The target is ORF19 from Nitrosopumilaceae spindle-shaped virus: MAKRGLDIMSLIVHLLNQISQYEVGNIDKLPTVKEYKKLFNSLDFDEIDNFLRGCESHISSVQKTEHLVESQKKDICHNVLVLYKMAKPIATKKMKSRLMGDLKQ

The starting binder is a nanobody: EVQLVESGGGLVQAGGSLRLFCAASGFTNGPYSSAWLRQAPGKRREWVALIFRAGSTEYADSVKDRFTISRDNAKNTVSLQMNSLKPEDTAIYFCARALPGGGNLWGQGTQVTVSS

Predicted starting complex, target first:
């Protein structure tokens, strides 16, 4: 089982950090929806499936973090859900494609 | 060897309900992204429902709001609750599971027949 060494959790944290830096004014601009979709399309199914799972795990972790106030938890979880909602349709397409590929062979 | 085995199929009247189960034999580490598909006589197999490792779901338009896919990780099973069944739902139903590193595992199917 050969895999690229892509660390999906590091990708999630990186994307969330970009959003945080934009929110505090350290960067002027976020990637466009088209640029996010290009990134997600570049992932294979295992990677984007892990991305969705990593998003859920991160929400759970944030909700258990005692040093964050509720408004901070809501903001972070909202940003994770934005990324999740962009990735899910692409993951669905990739899952359908792998299933239908089996049926043609 | 892990095998998927579907069960719960049968004959039911239109408007009725059935619940299908897909169990994995042997040792497996989960959860896995899984799907139900169906094949009506003379037709190609089509996807019906998906459940991702994350737990989110997707449905074909033809079954949306009538069918529910769910997963029980402790029992290593995926199920499909089918309500408000129509004769058009008559098919062999197959479960599938996405394997890490590529490929899919398929069951042999269970027959669902909906009489008018």
């Amino acid at each position: 089982m050969a895999k690229r060494g892509l660390d999906i959790m590091s990708l999630i944290v990186h994307l969330l950090n970009q959003i945080s830096q934009y929110e505090v004014g350290n960067i002027d601009k976020l990637p466009t929806v088209k640029e996010y979709k290009k990134l997600f399309n570049s992932l294979d199914f295992d990677e984007i499936d892990n991305f969705l799972r990593g998003c859920e795990s991160h929400i759970s972790s944030v909700q258990k973090t005692e040093h964050l106030v509720e408004s901070q938890k809501k903001d972070i979880c909202h940003n994770v859900l934005v990324l999740y909602k962009m990735a899910k349709p692409i993951a669905t397409k990739k899952m359908k494609s792998r299933l239908m590929g089996d049926l043609k062979q | 060897e892990v095998q998927l085995v579907e069960s719960g199929g049968g004959l039911v009247q239109a408007g009725g309900s059935l619940r299908l189960f897909c169990a994995a034999s042997g040792f497996t580490n989960g959860p896995y992204s899984s799907a139900w598909l169906r094949q009506a006589p003379g037709k190609r197999r089509e996807w019906v429902a998906l459940i991702f490792r994350a737990g989110s779901t997707e449905y074909a338009d033809s079954v949306k709001d009538r069918f529910t896919i769910s997963r029980d990780n402790a029992k290593n099973t995926v199920s499909l609750q089918m309500n408000s069944l129509k004769p058009e739902d008559t098919a062999i139903y197959f479960c599938a599971r996405a394997l890490p590193g590529g490929g899919n595992l398929w069951g042999q199917g269970t027959q669902v027949t909906v009489s008018s």

The site is helical. Target F45, L52, A91, M95 and L99 provide a hydrophobic surface, bordered by acidic D46, D49 and D102 and basic R53, K88 and R98. The nanobody meets it with all three CDRs and some framework residues. Numbering runs sequentially along each chain and follows no antibody scheme. Every structure and every shift in binding here is computed, with nothing measured. Each variant is made from, and compared with, the best design so far, which I call the template.

The first variant changes P to N at position 100, in CDR3, where the proline only grazes target D46. Predicted affinity is lower. The asparagine comes no closer to engaging D46, and binder S56 loses its packing against target K88. The proline may help by restraining the loop.

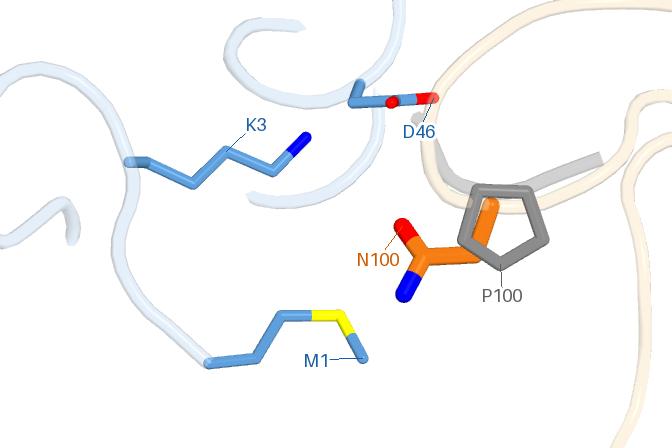
P to N at position 100 near target M1, K3 and D46, with the old side chain gray, the new one orange and target residues blue. Dashes in these pictures mark polar contacts in a single prediction; the discussion ignores those that don't recur across predictions.

In CDR2, A to I at position 54 enlarges a residue resting against target L52 and Y84. This variant ranks lower. Isoleucine keeps both contacts and reaches target R53, and new polar contacts appear nearby, so the contacts do not explain the result. A branched side chain may be awkward to fit here.

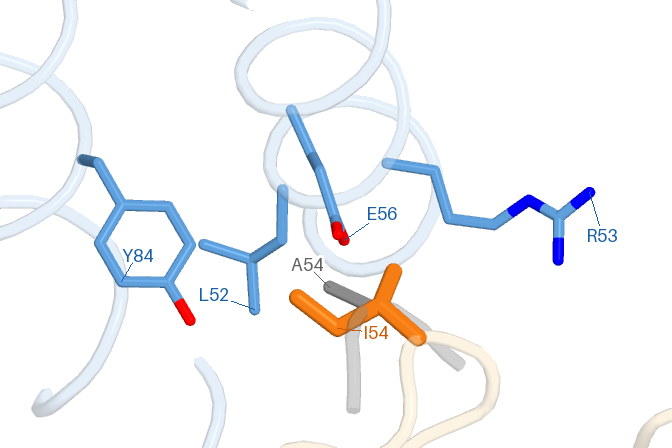
A to I at position 54, with target L52, R53, E56 and Y84.

Next come P to D at position 31, S to R at position 34 and G to N at position 101. In CDR1, P31 lies against target R53 and S34 brushes target M95, while the G101 backbone hydrogen-bonds to target D46. The variant is predicted to bind far worse, and the model cannot place it reliably. Altered loop shapes could be responsible, but the changes cannot be separated.

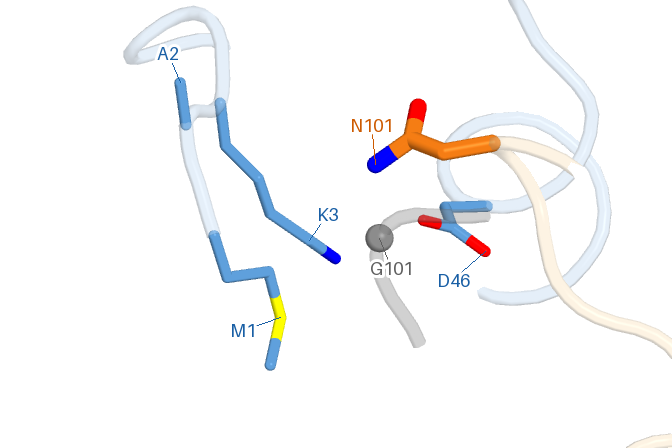
G to N at position 101, overlaid on the template's pose, with target M1, A2, K3 and D46.

Another variant pairs F to Y at position 52 with T to S at position 57. Binder F52 nestles among target F45, L52, K88, A91 and T92, and T57 bonds to K88 through its backbone. Predicted affinity is much lower, with no dependable binding arrangement. I suspect the cost of burying a hydroxyl in a largely nonpolar pocket, although the serine may contribute.

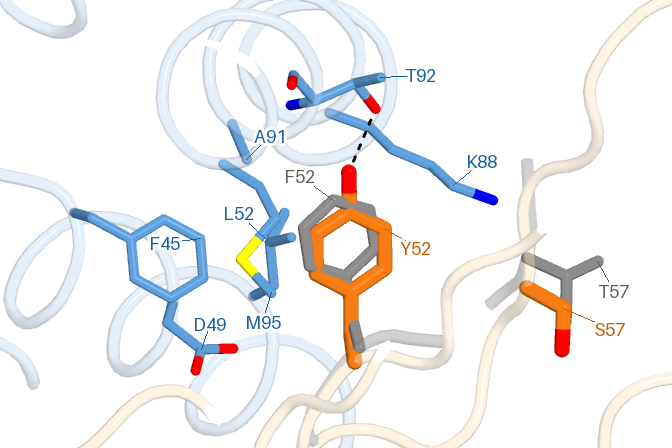
F to Y at position 52 and T to S at position 57, with target F45, L52, K88 and T92.

Within CDR3, G to F at position 101, G to M at position 103 and N to D at position 104 come together. The glycine backbones bond to target D46 and R98 respectively, and N104 bonds to target R98 and D102. By the model, this variant is far less likely to bind, and its placement is uncertain. Bulk may distort the loop, or the new acid may repel D102.

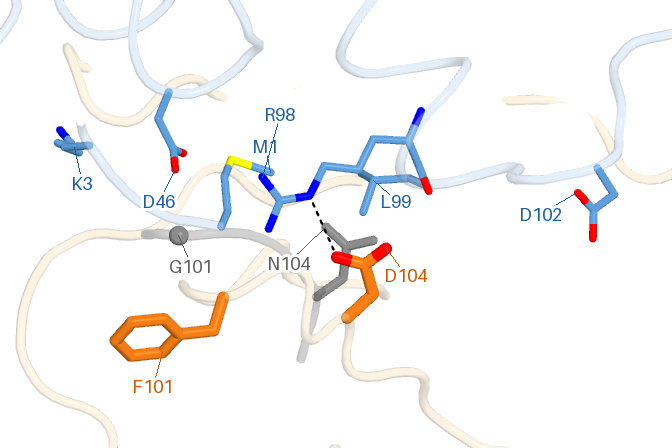
N to D at position 104 and G to F at position 101, with target D46, R98, L99 and D102.

The next combination is S to R at position 34, F to Y at position 52 and L to Y at position 99. Binder S34 skims target M95, F52 fills its pocket, and the backbone of binder L99 bonds to target R98. It ranks far lower and yields no trustworthy complex. The first two changes have each appeared in a poorly ranked variant, though neither has been tested alone.

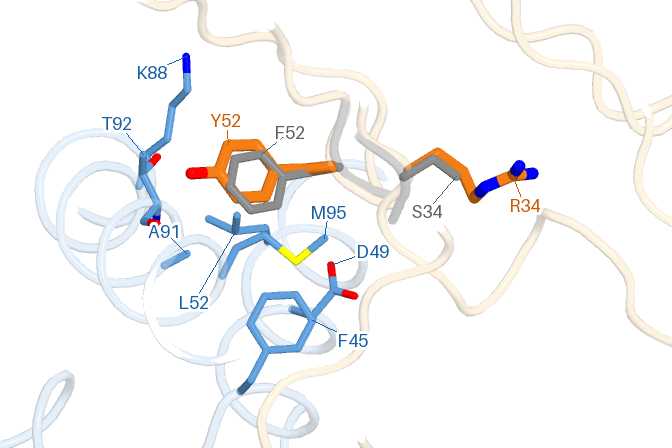
F to Y at position 52 and S to R at position 34, overlaid on the template's pose, with target F45, L52 and M95.

In CDR1, a variant combines P to R at position 31, S to N at position 33 and S to A at position 34. P31 touches target R53, S33 sits against target F45 and hydrogen-bonds to D49, and S34 hardly reaches target M95. It is expected to be a weaker binder. R31 forms a salt bridge with target E56, and N33 keeps the serine's contacts while adding M95. However, binder F52 loses target K88 and binder A98 loses M95, so disturbed packing may outweigh the gains.

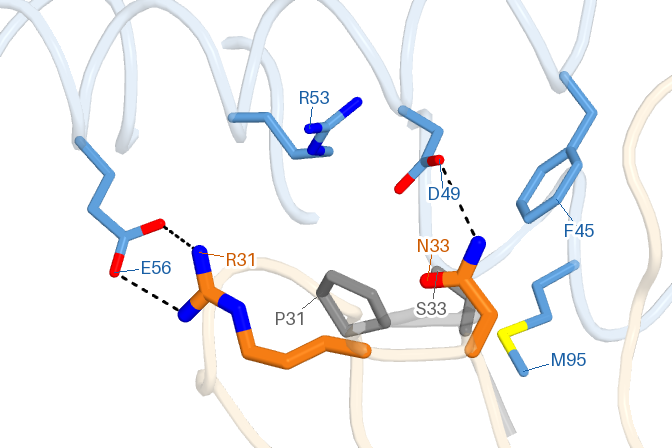
S to N at position 33 and P to R at position 31, with target F45, D49, R53, E56 and M95.

Then come S to Q at position 56, A to S at position 96 and L to F at position 99. S56 hydrogen-bonds to target Y84 and leans on Y84 and K88, A96 just brushes target L99, and binder L99 makes its backbone bond to target R98. Predicted affinity falls steeply. With no reliable structure the cause stays open, though glutamine may be too long to preserve the bond to Y84.

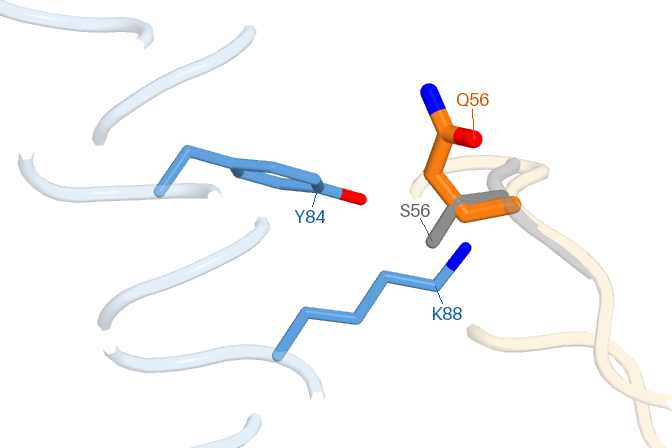
S to Q at position 56, with target Y84 and K88.

P to D at position 31 is now paired with R to W at position 53. Both old residues touch target R53, which puts two positive charges close together, and binder R53 also contacts target D49 and bonds to N50. The pair is predicted to bind much worse. Yet D31 makes a salt bridge with target R53, and W53 bonds to D49 while covering D49, N50 and R53. Binder A54, S56 and A98 all lose packing, suggesting that these local gains compromise the wider fit.

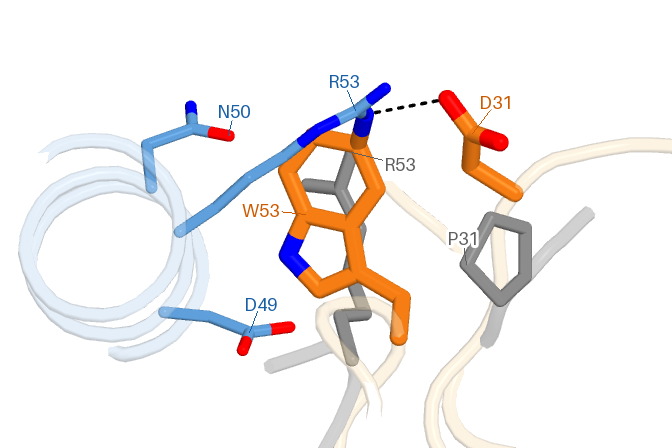
R to W at position 53 and P to D at position 31, with target D49, N50 and R53.

A CDR2 variant carries F to W at position 52, R to Y at position 53 and E to Q at position 58. It replaces the pocket phenylalanine, the arginine beside target D49, and a glutamate salt-bridged to target K88. It ranks much lower, and the model settles on no convincing pose. An oversized ring and a lost charge pair are both plausible causes.

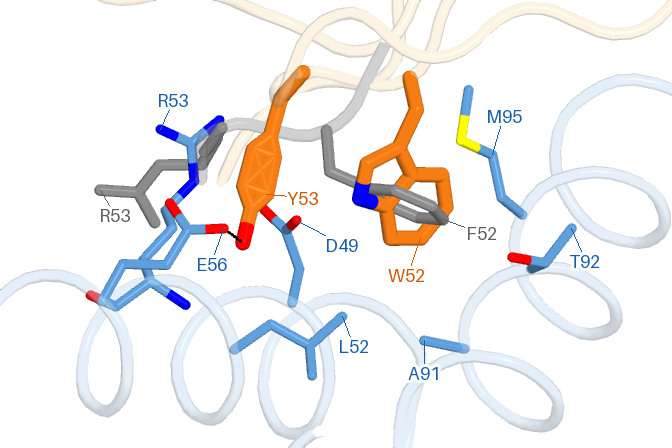
F to W at position 52 and R to Y at position 53, with target D49, L52, R53 and M95.

F to R at position 52, on its own, replaces the ring lying between target F45, L52 and A91. Binding is far less likely by the model, which finds no secure placement. Here the loss belongs to one position, probably because a flexible, charged side chain is a poor match for this hydrophobic pocket.

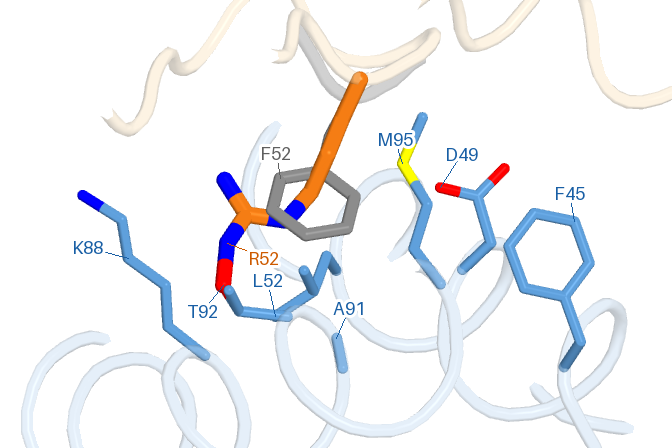
F to R at position 52, with target F45, L52, K88, A91 and T92.

The next variant makes R to Q at position 53 and G to Q at position 102. The arginine contacts target D49, N50 and R53, while the glycine only skirts target D46 and R98. Predicted affinity is higher, and both changes enter the template. Q53 hydrogen-bonds to D49 and N50, adds a backbone bond to D49 and still lies against target R53. Q102 has no consistent contact. Relief of charge repulsion at position 53 is the likeliest explanation, though an effect of Q102 on its loop cannot be excluded.

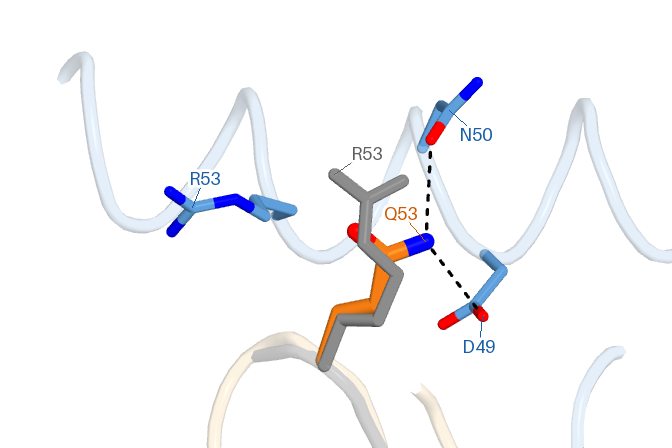
R to Q at position 53, with target D49, N50 and R53.

On this template, S to N at position 33 alone alters the residue touching target F45 and D49. The result is expected to be a much weaker binder. Asparagine retains both contacts and reaches target M95, but the packing around it shifts: binder A98 trades M95 for target R98, and binder P31 and N104 lose packing. The space seems better matched to the smaller serine.

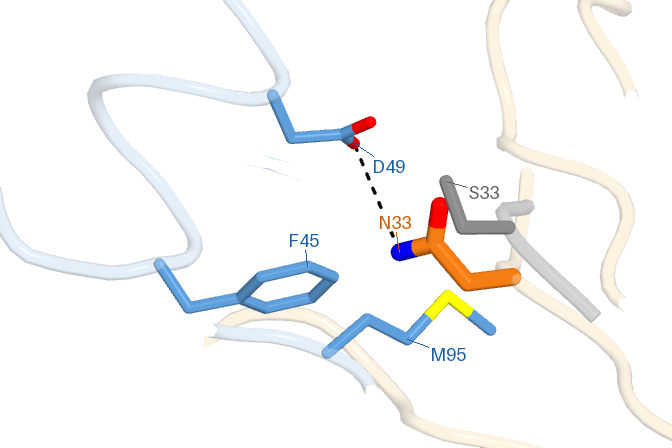
S to N at position 33, with target F45, D49 and M95.

Back in CDR3, P to T at position 100 accompanies N to D at position 104. The proline is at the fringe of target D46, and the asparagine bonds to target R98 and D102. This variant ranks far lower. T100 now rests on D46, and D104 gains a salt bridge to R98, but it gives up the asparagine's hydrogen bonds and sits close to acidic D102. An amide can both donate and accept, which probably suits this mixed-charge spot better. Losing the proline may also cost something.

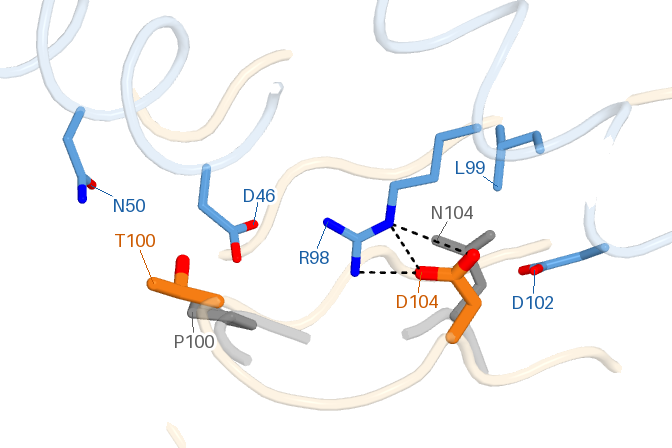
N to D at position 104 and P to T at position 100, with target D46, R98, L99 and D102.

Branched side chains arrive with S to T at position 33, A to V at position 98 and P to V at position 100. S33 contacts target F45 and D49, A98 touches target F45 and M95, and P100 grazes target D46. The variant is predicted to bind worse. T33 adds M95, V98 touches only what alanine did, and V100 settles against D46, while binder N104 loses its bond to the backbone of target R98. A small displacement of CDR3 could account for this.

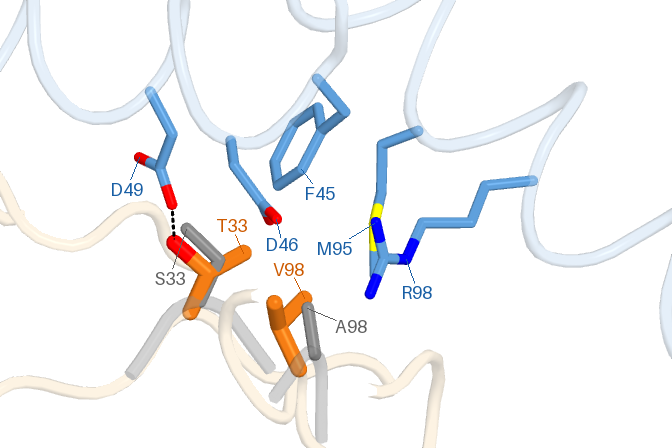
S to T at position 33 and A to V at position 98, with target F45, D49, M95 and R98.

Another variant brings P to I at position 31, S to N at position 33 and N to E at position 104. On the target, P31 meets R53, S33 meets F45 and D49, and N104 meets R98 and D102. Predicted affinity is far lower, and no well-defined complex emerges. N33 is already unfavorable alone, and an acid near D102 may compound that.

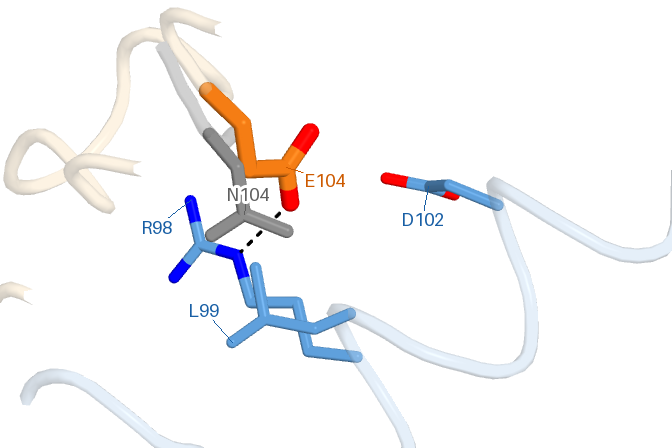
N to E at position 104, with target R98, L99 and D102.

A to L at position 98 lengthens the CDR3 side chain facing target F45 and M95. It is predicted to bind better and becomes the template. Leucine keeps those contacts and extends to target R98 and L99. Binder S33 and F52 also gain M95, although N104 stops packing against R98. The leucine appears to fill hydrophobic space that alanine leaves empty, with a reach that the earlier valine lacks.

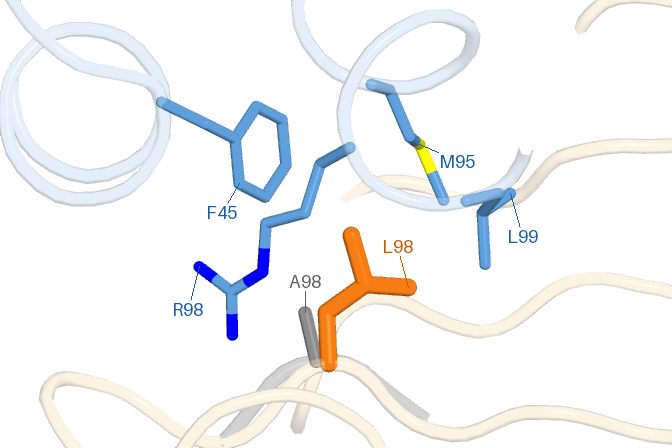
A to L at position 98, with target F45, M95, R98 and L99.

Next are P to G at position 31, A to S at position 54 and G to R at position 103. P31 rests on target R53, A54 now only brushes target L52, R53, E56 and Y84, and the G103 backbone bonds to target R98. The variant ranks higher, and all three changes are carried forward. S54 fits against L52 and hydrogen-bonds to Y84, whereas G31 and R103 have no lasting target contact. The serine is the most visible candidate for the gain, but it is not tested separately.

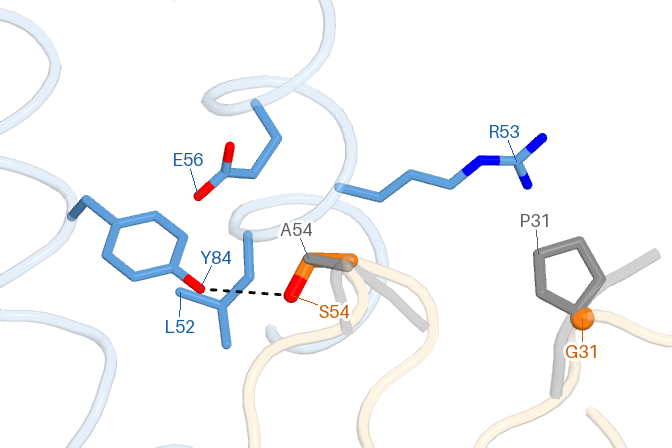
A to S at position 54 and P to G at position 31, with target L52, R53, E56 and Y84.

S to T at position 33 adds a methyl group to the serine that touches target F45 and bonds to D49. By the model, this variant is much less likely to bind. Threonine keeps the hydrogen bond but packs against target M95 instead of F45. Binder F52 also loses F45, and Q53 loses its backbone bond to D49. Even this little extra bulk seems to unsettle the neighboring CDR2 contacts.

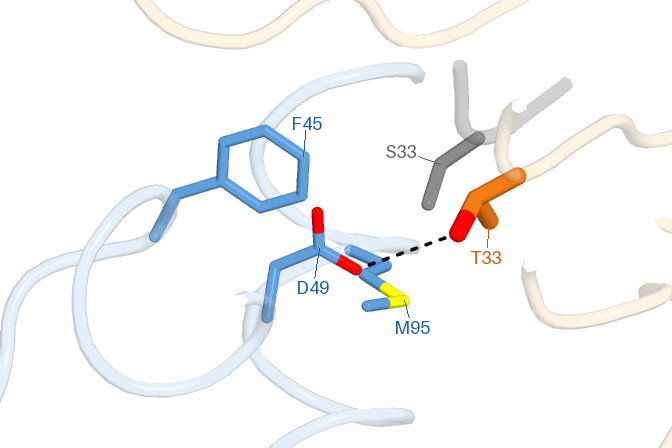
S to T at position 33, with target F45, D49 and M95.

The best design overall ranks far above the start and carries G31, Q53, S54, L98, Q102 and R103: EVQLVESGGGLVQAGGSLRLFCAASGFTNGGYSSAWLRQAPGKRREWVALIFQSGSTEYADSVKDRFTISRDNAKNTVSLQMNSLKPEDTAIYFCARLLPGQRNLWGQGTQVTVSS

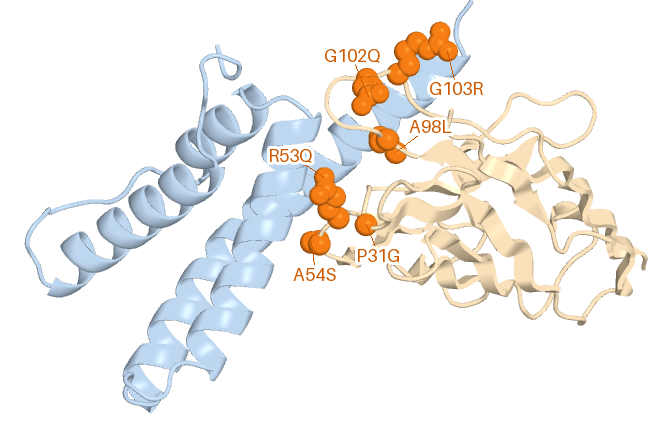
The final complex, with the target pale blue, the binder pale orange and side chains that differ from the start as orange spheres.

For this target, the predictions favor a hydrophobic center, with binder F52 in the pocket around target F45, L52 and A91, and leucine at position 98 reaching across target M95 to L99. Framework W47 and W106 extend the interface toward target K96 and L103, though neither is varied.

Around that center, they favor compact or neutral polar groups: serine at 33 for target D49, glutamine at 53 between target D49 and R53, serines at 54 and 56 for target Y84, and asparagine at 104 between target R98 and D102. Binder E58 pairs with target K88, and proline at 100 is worth keeping despite its slight contact. The evidence for positions 53, 56, 58 and 104, and for serine at 54, comes only from combined changes.

They disfavor replacing F52, enlarging S33, putting isoleucine at 54 and, less certainly, placing like charges beside target R53 or D102. Several variants gain a salt bridge and still rank lower, so a new contact is best judged together with what happens to the packing and hydrogen bonds around it.